Client: The target is shikimate kinase from Morganellaceae.

Target sequence: MNNIYIIGPFGAGKTTLSKLISKKLGKELISLDSIRWSVYEKIGYDLNHVEQLVKKHKFIDLYRYNRKFESELVKKVVQNASNKVVDFGAGHSIIEDDLDFEYIRNQMKEKGTTIFLDKSSHIGVHSFHPEEVFLNNYFLASKCNQKLSDITITVDNKSKLQVLNKALSALKSMEVI

Starting minibinder: SLFEVFEELIEFASKVKNPKELKELKKELRKELGKEEGDKTFKEAEEVEKRMGFKAVRAVVANYFLSALLN

This is the structural model for those sequences.
């Protein structure tokens, strides 16, 4: 039941921290990005539909199509994981369905501790593609990561060792380790 | 820009039809995303190719693009 969940935006260093914590604590690592495609396949992910959306540059529609599949993956993992380090993909911690969010949040709070790697990365001037601008602004407004977090670490201007040491210190102060 | 990088990567991925072209995608992923994210994306693409064929490689890259929108 002592899971450690690592969440945060793309490029925040989640996978590096997850590997380091897994090694340090002797907990098995689960990467959601590594297992998601076998789950998606089993529950009917339609690659032809996805290819059409990508070809037509319909990234909002692709995001919406993916939501159900990503939510089902996360529910499966939070239901079944025990004594693991769980490395979330960036989109896996953004849960829009309120019932799914509360279920996932409750499972995570009951079964472990969530570390949010907060990156104030500002991908400078965005593309002129309206859908890409819309999605980026939509995700910037999301508070899912903050609501799931037990420990928030700002990663800007920190080495991977500094982030690890802050994570271990916080886990120790919470008597998780 | 990040969006231009991913559009290029998605186009590159759309042309992958054999193991040689999959290896070329690995180089491009490392170049554009760096070692950590590039190797992670490639490992996923390689696993998905085995299960779902070369068509799925583009979907993997597109899904990483959506993740990159989470600033």
């Amino acid at each position: 039941m002592n899971n450690i969940y690592i969440i945060g935006p793309f490029g925040a260093g989640k996978t590096t921290l997850s590997k380091l914590i897994s090694k340090k604590l002797g907990k098995e690592l689960i990467s959601l990005d590594s297992i998601r495609w076998s789950v998606y396949e089993k529950i009917g992910y339609d690659l032809n539909h996805v290819e059409q959306l990508v070809k037509k540059h319909k990234f909002i529609d692709l995001y919406r199509y993916n939501r159900k599949f990503e939510s089902e993956l996360v529910k499966k993992v939070v239901q079944n994981a025990s004594n693991k380090v769980v490395d979330f993909g960036a989109g896996h911690s953004i849960i829009e369905d309120d019932l799914d969010f509360e279920y996932i949040r409750n499972q995570m709070k009951e079964k472990g501790t969530t570390i949010f790697l907060d990156k104030s990365s500002h991908i400078g001037v965005h593309s002129f593609h309206p859908e890409e601008v819309f999605l980026n602004n939509y995700f910037l407004a999301s508070k899912c990561n903050q609501k799931l977090s037990d420990i928030t670490i700002t990663v800007d201007n920190k080495s991977k060792l500094q982030v690890l040491n802050k994570a271990l210190s916080a886990l120790k102060s919470m008597e998780v380790i | 820009s990040l969006f231009e990088v991913f559009e290029e990567l998605i186009e590159f991925a759309s042309k992958v039809k054999n193991p040689k072209e999959l290896k070329e995608l690995k180089k491009e992923l490392r170049k554009e995303l760096g070692k950590e994210e590039g190797d992670k994306t490639f490992k996923e693409a390689e696993e998905v190719e085995k299960r779902m064929g070369f068509k799925a490689v583009r979907a993997v890259v597109a899904n990483y693009f959506l993740s990159a929108l989470l600033n």

Consultant: All the structures and binding changes here are computed predictions, not experimental observations.

Client: What happens with A62W, in the binder's fourth helix?

Consultant: Binder Ala62 only grazes target Val54 and Leu62. The mutation gives a predicted loss, so the starting design remains the template, the design that new mutations are made on. Tryptophan does pack against both residues, but the binder's first helix loses the contacts of Glu7 with target His57 and of Ile10 with target Phe59. The large ring may fit only by displacing its neighbours.

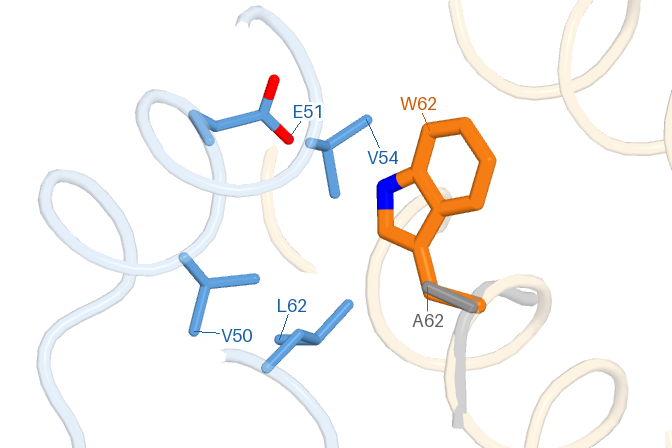
A62W is shown with target Val50, Glu51, Val54 and Leu62, with the old side chain in gray, the new one in orange and target residues in blue. Each close-up shows one of several predicted models, with close polar atoms joined by dashes; the text counts only contacts that most of the models share.

Client: How about F3K+E44K?

Consultant: Phe3, in the binder's first helix, rests against target Glu132. Glu44, in its third, forms a salt bridge with target Arg36, packs and hydrogen-bonds with Trp37, and sits near the like-charged Asp33. This variant is far inferior by the score. It has no reliable modelled pose, so there are no new contacts to interpret. Lys44 might be repelled by target Arg36, but either mutation could be responsible.

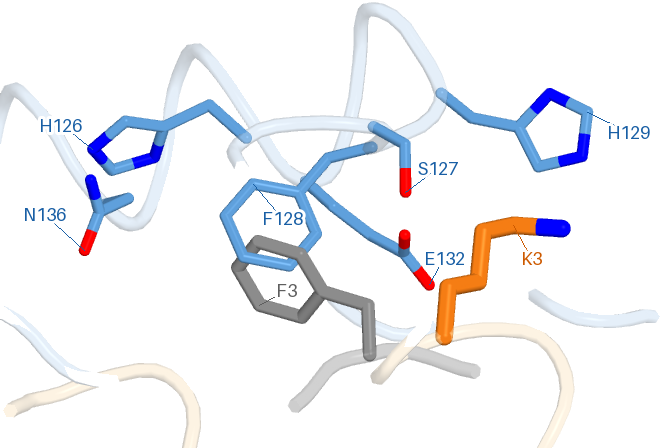
F3K is shown with target residues including His129, Glu132 and Asn136.

Client: And R58K+A59I, in the fourth helix?

Consultant: Binder Arg58 lies against target Glu51 and Val54, pairing its charge with the glutamate, while binder Ala59 touches target Trp37. The pair brings a predicted gain and becomes the template. Lys58 keeps the salt bridge and the Val54 contact, and Ile59 reaches target Trp37, Val50 and Glu51. The larger hydrophobic side chain plausibly fills space that alanine leaves open, though neither mutation is tested alone. The gain comes despite lost hydrogen bonds to target His57 and Tyr45.

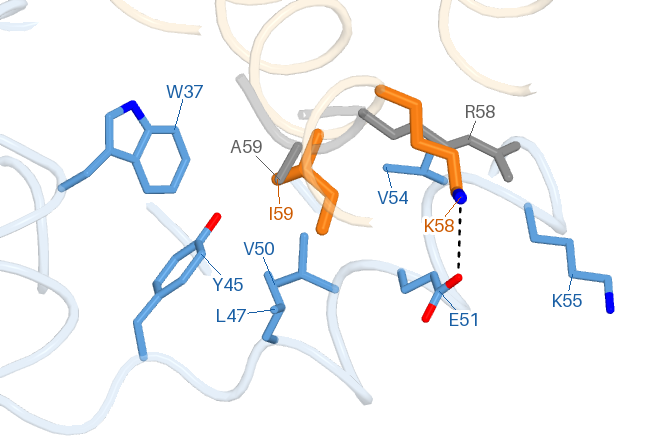
R58K+A59I is shown with target residues including Trp37, Val50, Glu51 and Val54.

Client: What does A56R do in the same helix?

Consultant: Binder Ala56 sits against target Leu47. The score is essentially unchanged, and the template keeps alanine. Arginine retains that packing, hydrogen-bonds to target Asn48 and the Leu47 backbone, and forms a salt bridge with Glu51. The cost of desolvating and ordering a flexible, charged side chain may cancel what these bonds offer.

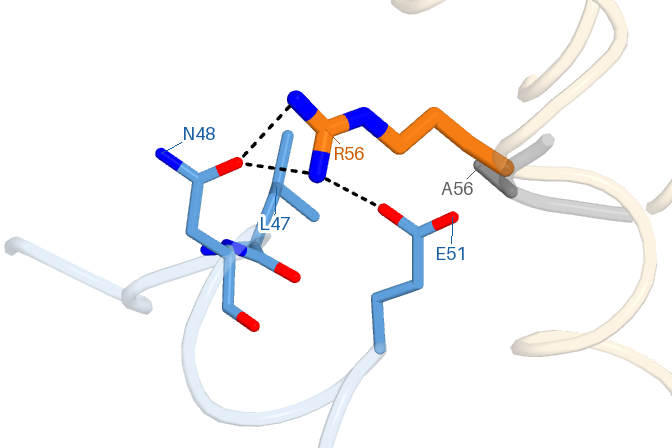
A56R is shown with target Leu47, Asn48 and Glu51.

Client: How does R51S+S67F fare?

Consultant: Arg51, in the binder's third helix, touches target Ser38 and makes a salt bridge with Glu41. Ser67, in its fourth, only brushes target Phe10, Ala90 and Gly91. The result is a predicted loss. Ser51 scarcely reaches target Glu41, while Phe67 packs against target Ala90. Perhaps the new packing fails to repay the missing salt bridge, or the ring suits this spot poorly; the pair cannot tell us which.

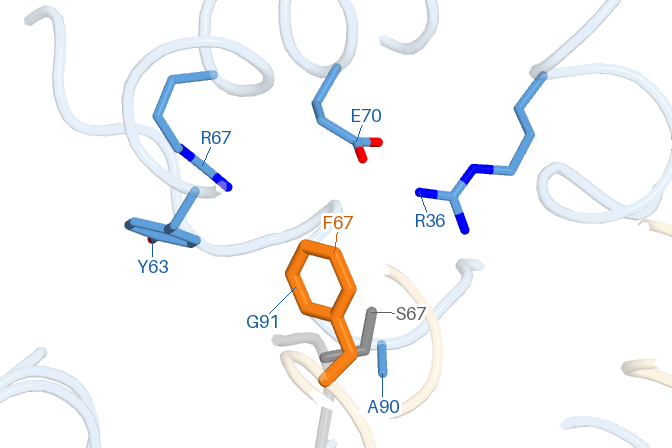
S67F is shown with target residues including Tyr63, Ala90 and Gly91.

Client: What about L70N, in the binder's C-terminal loop?

Consultant: Binder Leu70 lies against target Gly91 and Phe139. The variant is superior by the score, and the mutation joins the template. Asn70 packs with target Ala90 and Phe139, hydrogen-bonds to the Ala90 backbone, and makes a backbone-to-backbone hydrogen bond with Phe10. Next door, the backbone of binder Leu69 gains a bond to target Asn136. These target loops seem to offer polar backbone groups that an amide can satisfy and a leucine side chain cannot.

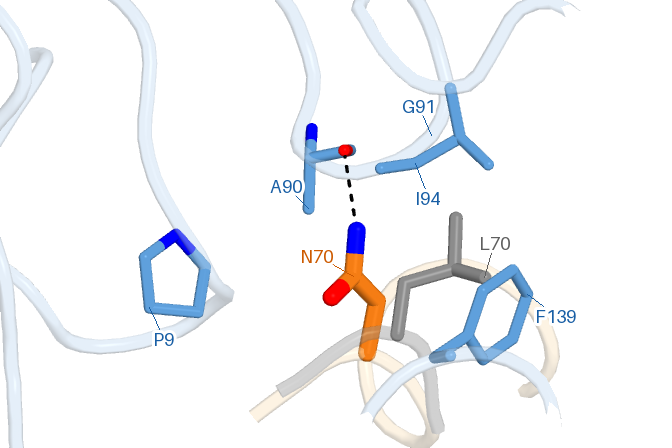
L70N is shown with target Pro9, Ala90, Gly91, Ile94 and Phe139.

Client: What comes of E44Q?

Consultant: Binder Glu44 leans on target Trp37 and pairs with Arg36, close to the negative Asp33. Glutamine produces a predicted loss. It packs against target Asp33 and Trp37 and hydrogen-bonds to the latter, but the salt bridge is gone. So are the bonds from binder Leu69 and Asn70 to target Asn136 and Ala90, and binder Met52's contact with target Trp37. Together, these losses may outweigh the relief from charge repulsion.

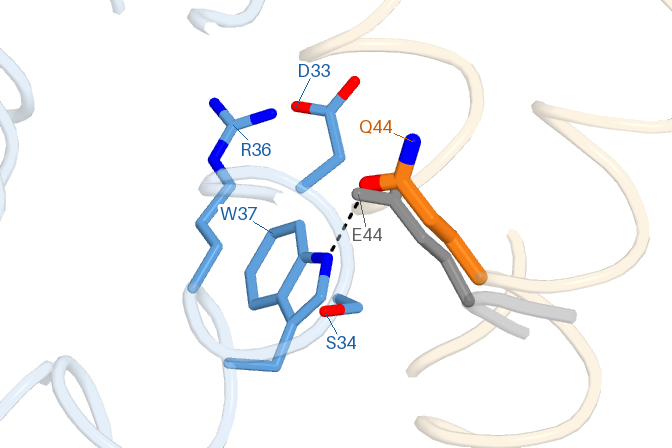
E44Q is shown with target Asp33, Ser34, Arg36 and Trp37.

Client: And M52Q+L69F?

Consultant: Met52, in the binder's third helix, contacts target Trp37, Glu41 and Leu47. Leu69, ending its fourth, packs with target Glu132, Leu135 and Phe139 and bonds through its backbone to Asn136. By the score, this variant is inferior. Gln52 hydrogen-bonds to target Glu41 and keeps Leu47 but leaves Trp37. Phe69 adds packing with target Ile123 and Asn136 but gives up the backbone bond. Either added polarity at 52 or added bulk at 69 could be the cost.

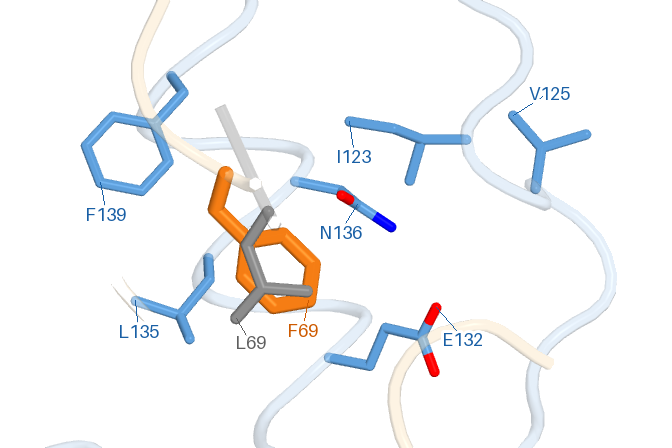
L69F is shown with target residues including Ile123, Leu135, Asn136 and Phe139.

Client: What do the predictions say about F3Y+E7S, in the first helix?

Consultant: In this template, binder Phe3 touches target Phe59 and His129, with a backbone hydrogen bond to Glu132, and binder Glu7 rests on target His57. There is a predicted gain, and both mutations are carried forward. Tyr3 keeps the old contacts, packs against target Glu132 and hydrogen-bonds to His57, which Ser7 hardly reaches. Binder Leu2 also gains a backbone bond to target Glu132. Adding a hydroxyl while preserving the ring is an appealing explanation, but the smaller serine may contribute too.

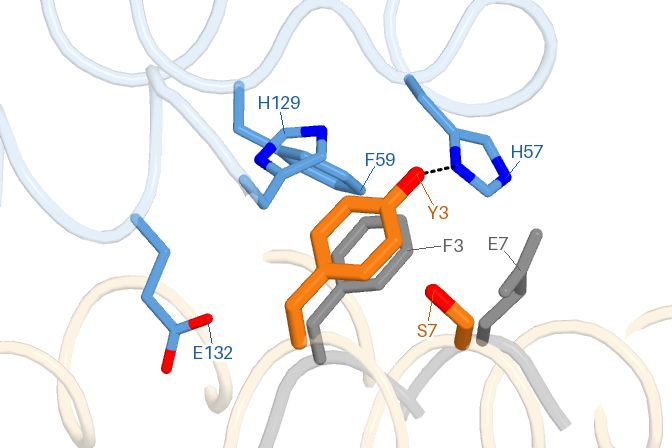
F3Y+E7S is shown with target His57, Phe59, His129 and Glu132.

Client: How does E44Q behave on this template?

Consultant: Binder Glu44 still pairs with target Arg36 and now packs against the like-charged Asp33. This time the score is about level, and glutamate stays. Gln44 again contacts target Asp33 and hydrogen-bonds to Trp37, while binder Lys40 loses its salt bridge to target Asp33. The bonds near the binder's C-terminus survive here, which may explain the different outcome. The Arg36 salt bridge alone does not appear decisive.

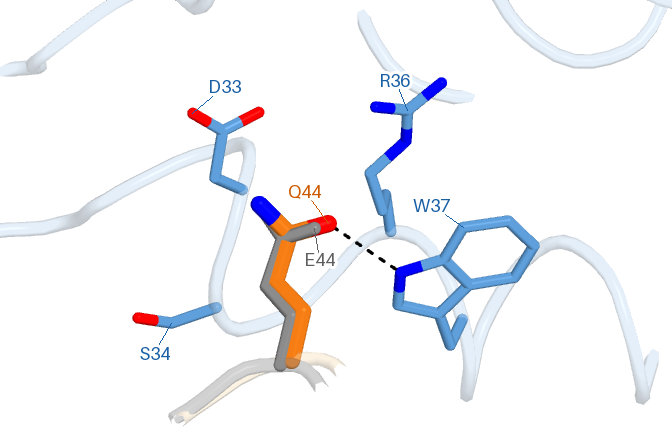
E44Q is shown beside target Asp33, Ser34, Arg36 and Trp37.

Client: What about A68Y+N70Y?

Consultant: Binder Ala68, in the fourth helix, touches target Phe10. Binder Asn70 bonds to the backbones of target Phe10 and Ala90 and packs with Ala90 and Phe139. The double tyrosine variant is inferior by the score. Tyr68 finds no partner beyond target Phe10. Tyr70 extends to target Pro9, Ile94 and Leu140 and hydrogen-bonds to Asn145, keeping the Phe10 bond but losing the one to Ala90. Binder Glu36 also loses its bond to target Thr16. Accommodating two large rings may strain the fit, although the contacts do not clearly explain the result.

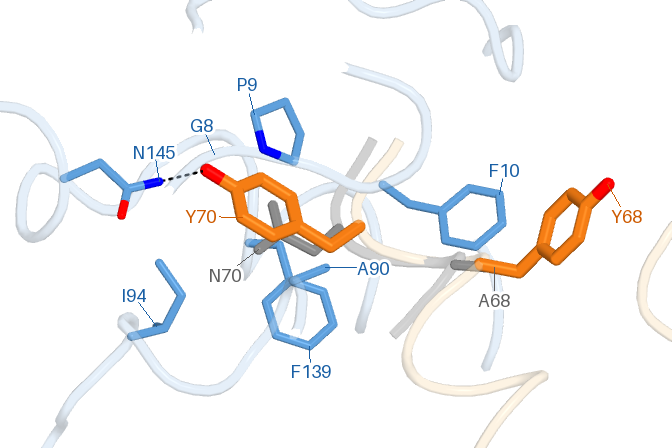
A68Y+N70Y is shown with target residues including Pro9, Phe10, Ala90, Phe139 and Asn145.

Client: And Y3R+E37W?

Consultant: Binder Tyr3 hydrogen-bonds to target His57 and sits among Phe59, His129 and Glu132. Glu37, in the binder's third helix, touches target Phe10. A predicted loss follows. Arg3 forms salt bridges with target Glu131 and Glu132 but loses His57 and His129, and the backbone bonds from binder positions 2 and 3 disappear. Trp37 of the binder packs against target Phe10 and Gly11. Charge pairing may be a poor substitute for the ring at position 3, though the tryptophan could also be at fault.

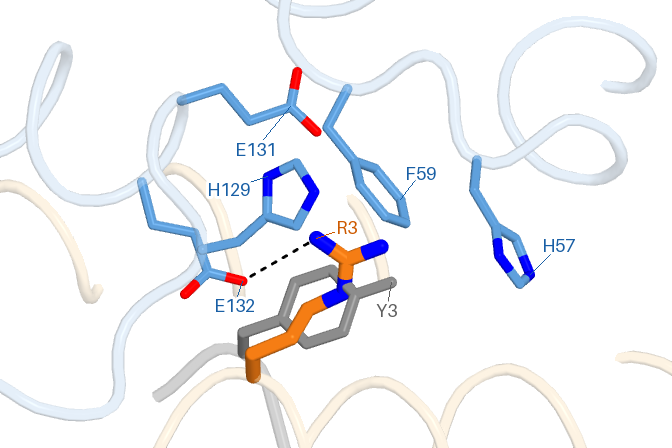
Y3R is shown with target His57, Phe59, His129, Glu131 and Glu132.

Client: What happens with K40N+M52F, in the third helix?

Consultant: Binder Lys40 hydrogen-bonds to target Thr15 and forms salt bridges with Asp33 and Asp87. Binder Met52 lies against target Glu41 and Leu47. Neither a gain nor a loss is predicted, so the template stands. Asn40 only skims target Thr15, while Phe52 keeps methionine's partners and adds target Trp37. The mutations could offset each other, or both could be neutral.

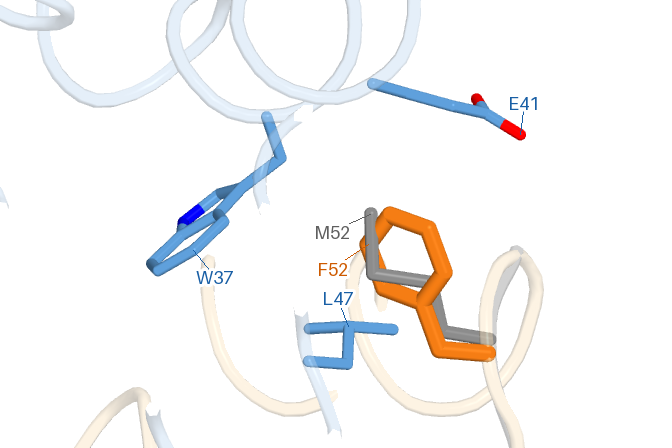
M52F is shown with target Trp37, Glu41 and Leu47.

Client: What does K40N do alone?

Consultant: It removes the same lysine from target Thr15, Asp33 and Asp87. The score again holds about steady, and lysine stays. With Asn40 making only a glancing contact with target Thr15, the salt bridges seem to bring little net benefit, perhaps because the charges must shed water to pair. That suggests M52F is roughly neutral too.

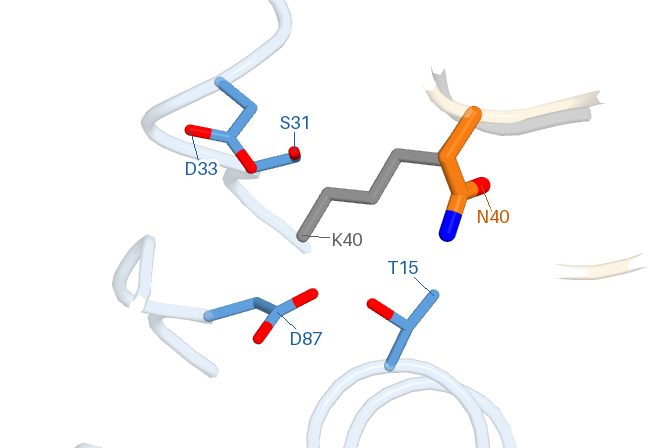
K40N is shown with target Thr15, Ser31, Asp33 and Asp87.

Client: And K40N+S67A?

Consultant: Binder Lys40 has those same polar partners, and binder Ser67 lightly touches target Phe10 and Ala90. The variant is comparable by the score and is not adopted. Asn40 again hardly reaches target Thr15, while Ala67 packs against target Phe10. That small hydrophobic contact apparently adds little.

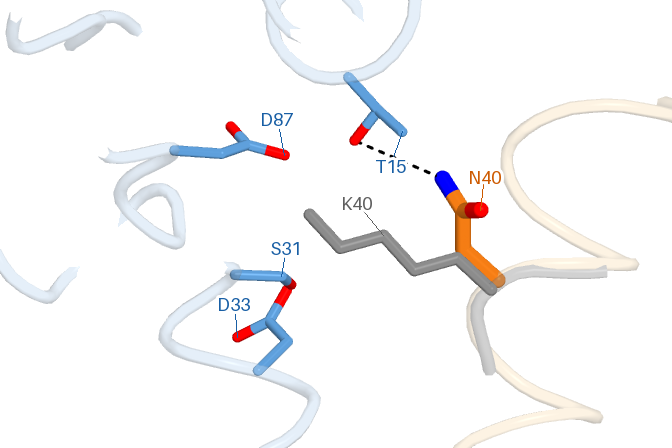
K40N is shown beside target Thr15, Ser31, Asp33 and Asp87.

Client: Which design comes out best overall?

Consultant: The template carrying F3Y+E7S+R58K+A59I+L70N. It is far superior to the starting design by the score, and its interface is predicted with confidence.

Final sequence: SLYEVFSELIEFASKVKNPKELKELKKELRKELGKEEGDKTFKEAEEVEKRMGFKAVKIVVANYFLSALNN

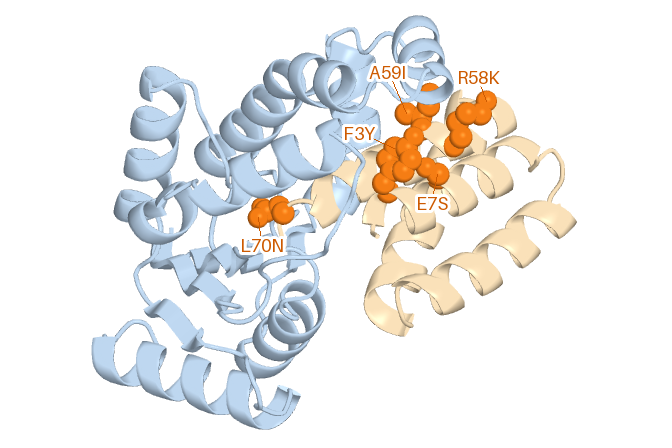
The final complex is shown with the target in pale blue, the binder in pale orange and the side chains that differ from the start as orange spheres.

Client: So what does this target want from a binder?

Consultant: The predictions favor a hydrophobic core with well-placed hydrogen bonds around it. Binder Val48, Ile59 and Val60 cover target Trp37; binder Ile10, Phe65 and Leu66 meet target Phe59; and binder Tyr64 and Ala68 lie against target Phe10. Most of these are never varied, so their importance is inferred from the structure.

The clearest single preference is asparagine at binder position 70, bonding to the target's loop backbone. From paired mutations, the predictions also favor isoleucine at 59 beside lysine at 58, which faces target Glu51, and tyrosine at 3 with serine at 7, near target His57. Glutamate remains the safer choice at binder position 44, whereas Asn40, Phe52, Arg56 and Ala67 appear tolerated without predicted benefit.

The predictions argue against tryptophan at binder position 62. Less certainly, since these mutations come in pairs, they disfavor positive charge at 3 or 44, tryptophan at 37, serine at 51, glutamine at 52 and aromatic rings at 67 through 70. Extra contacts alone do not ensure a predicted gain, especially when they displace existing ones.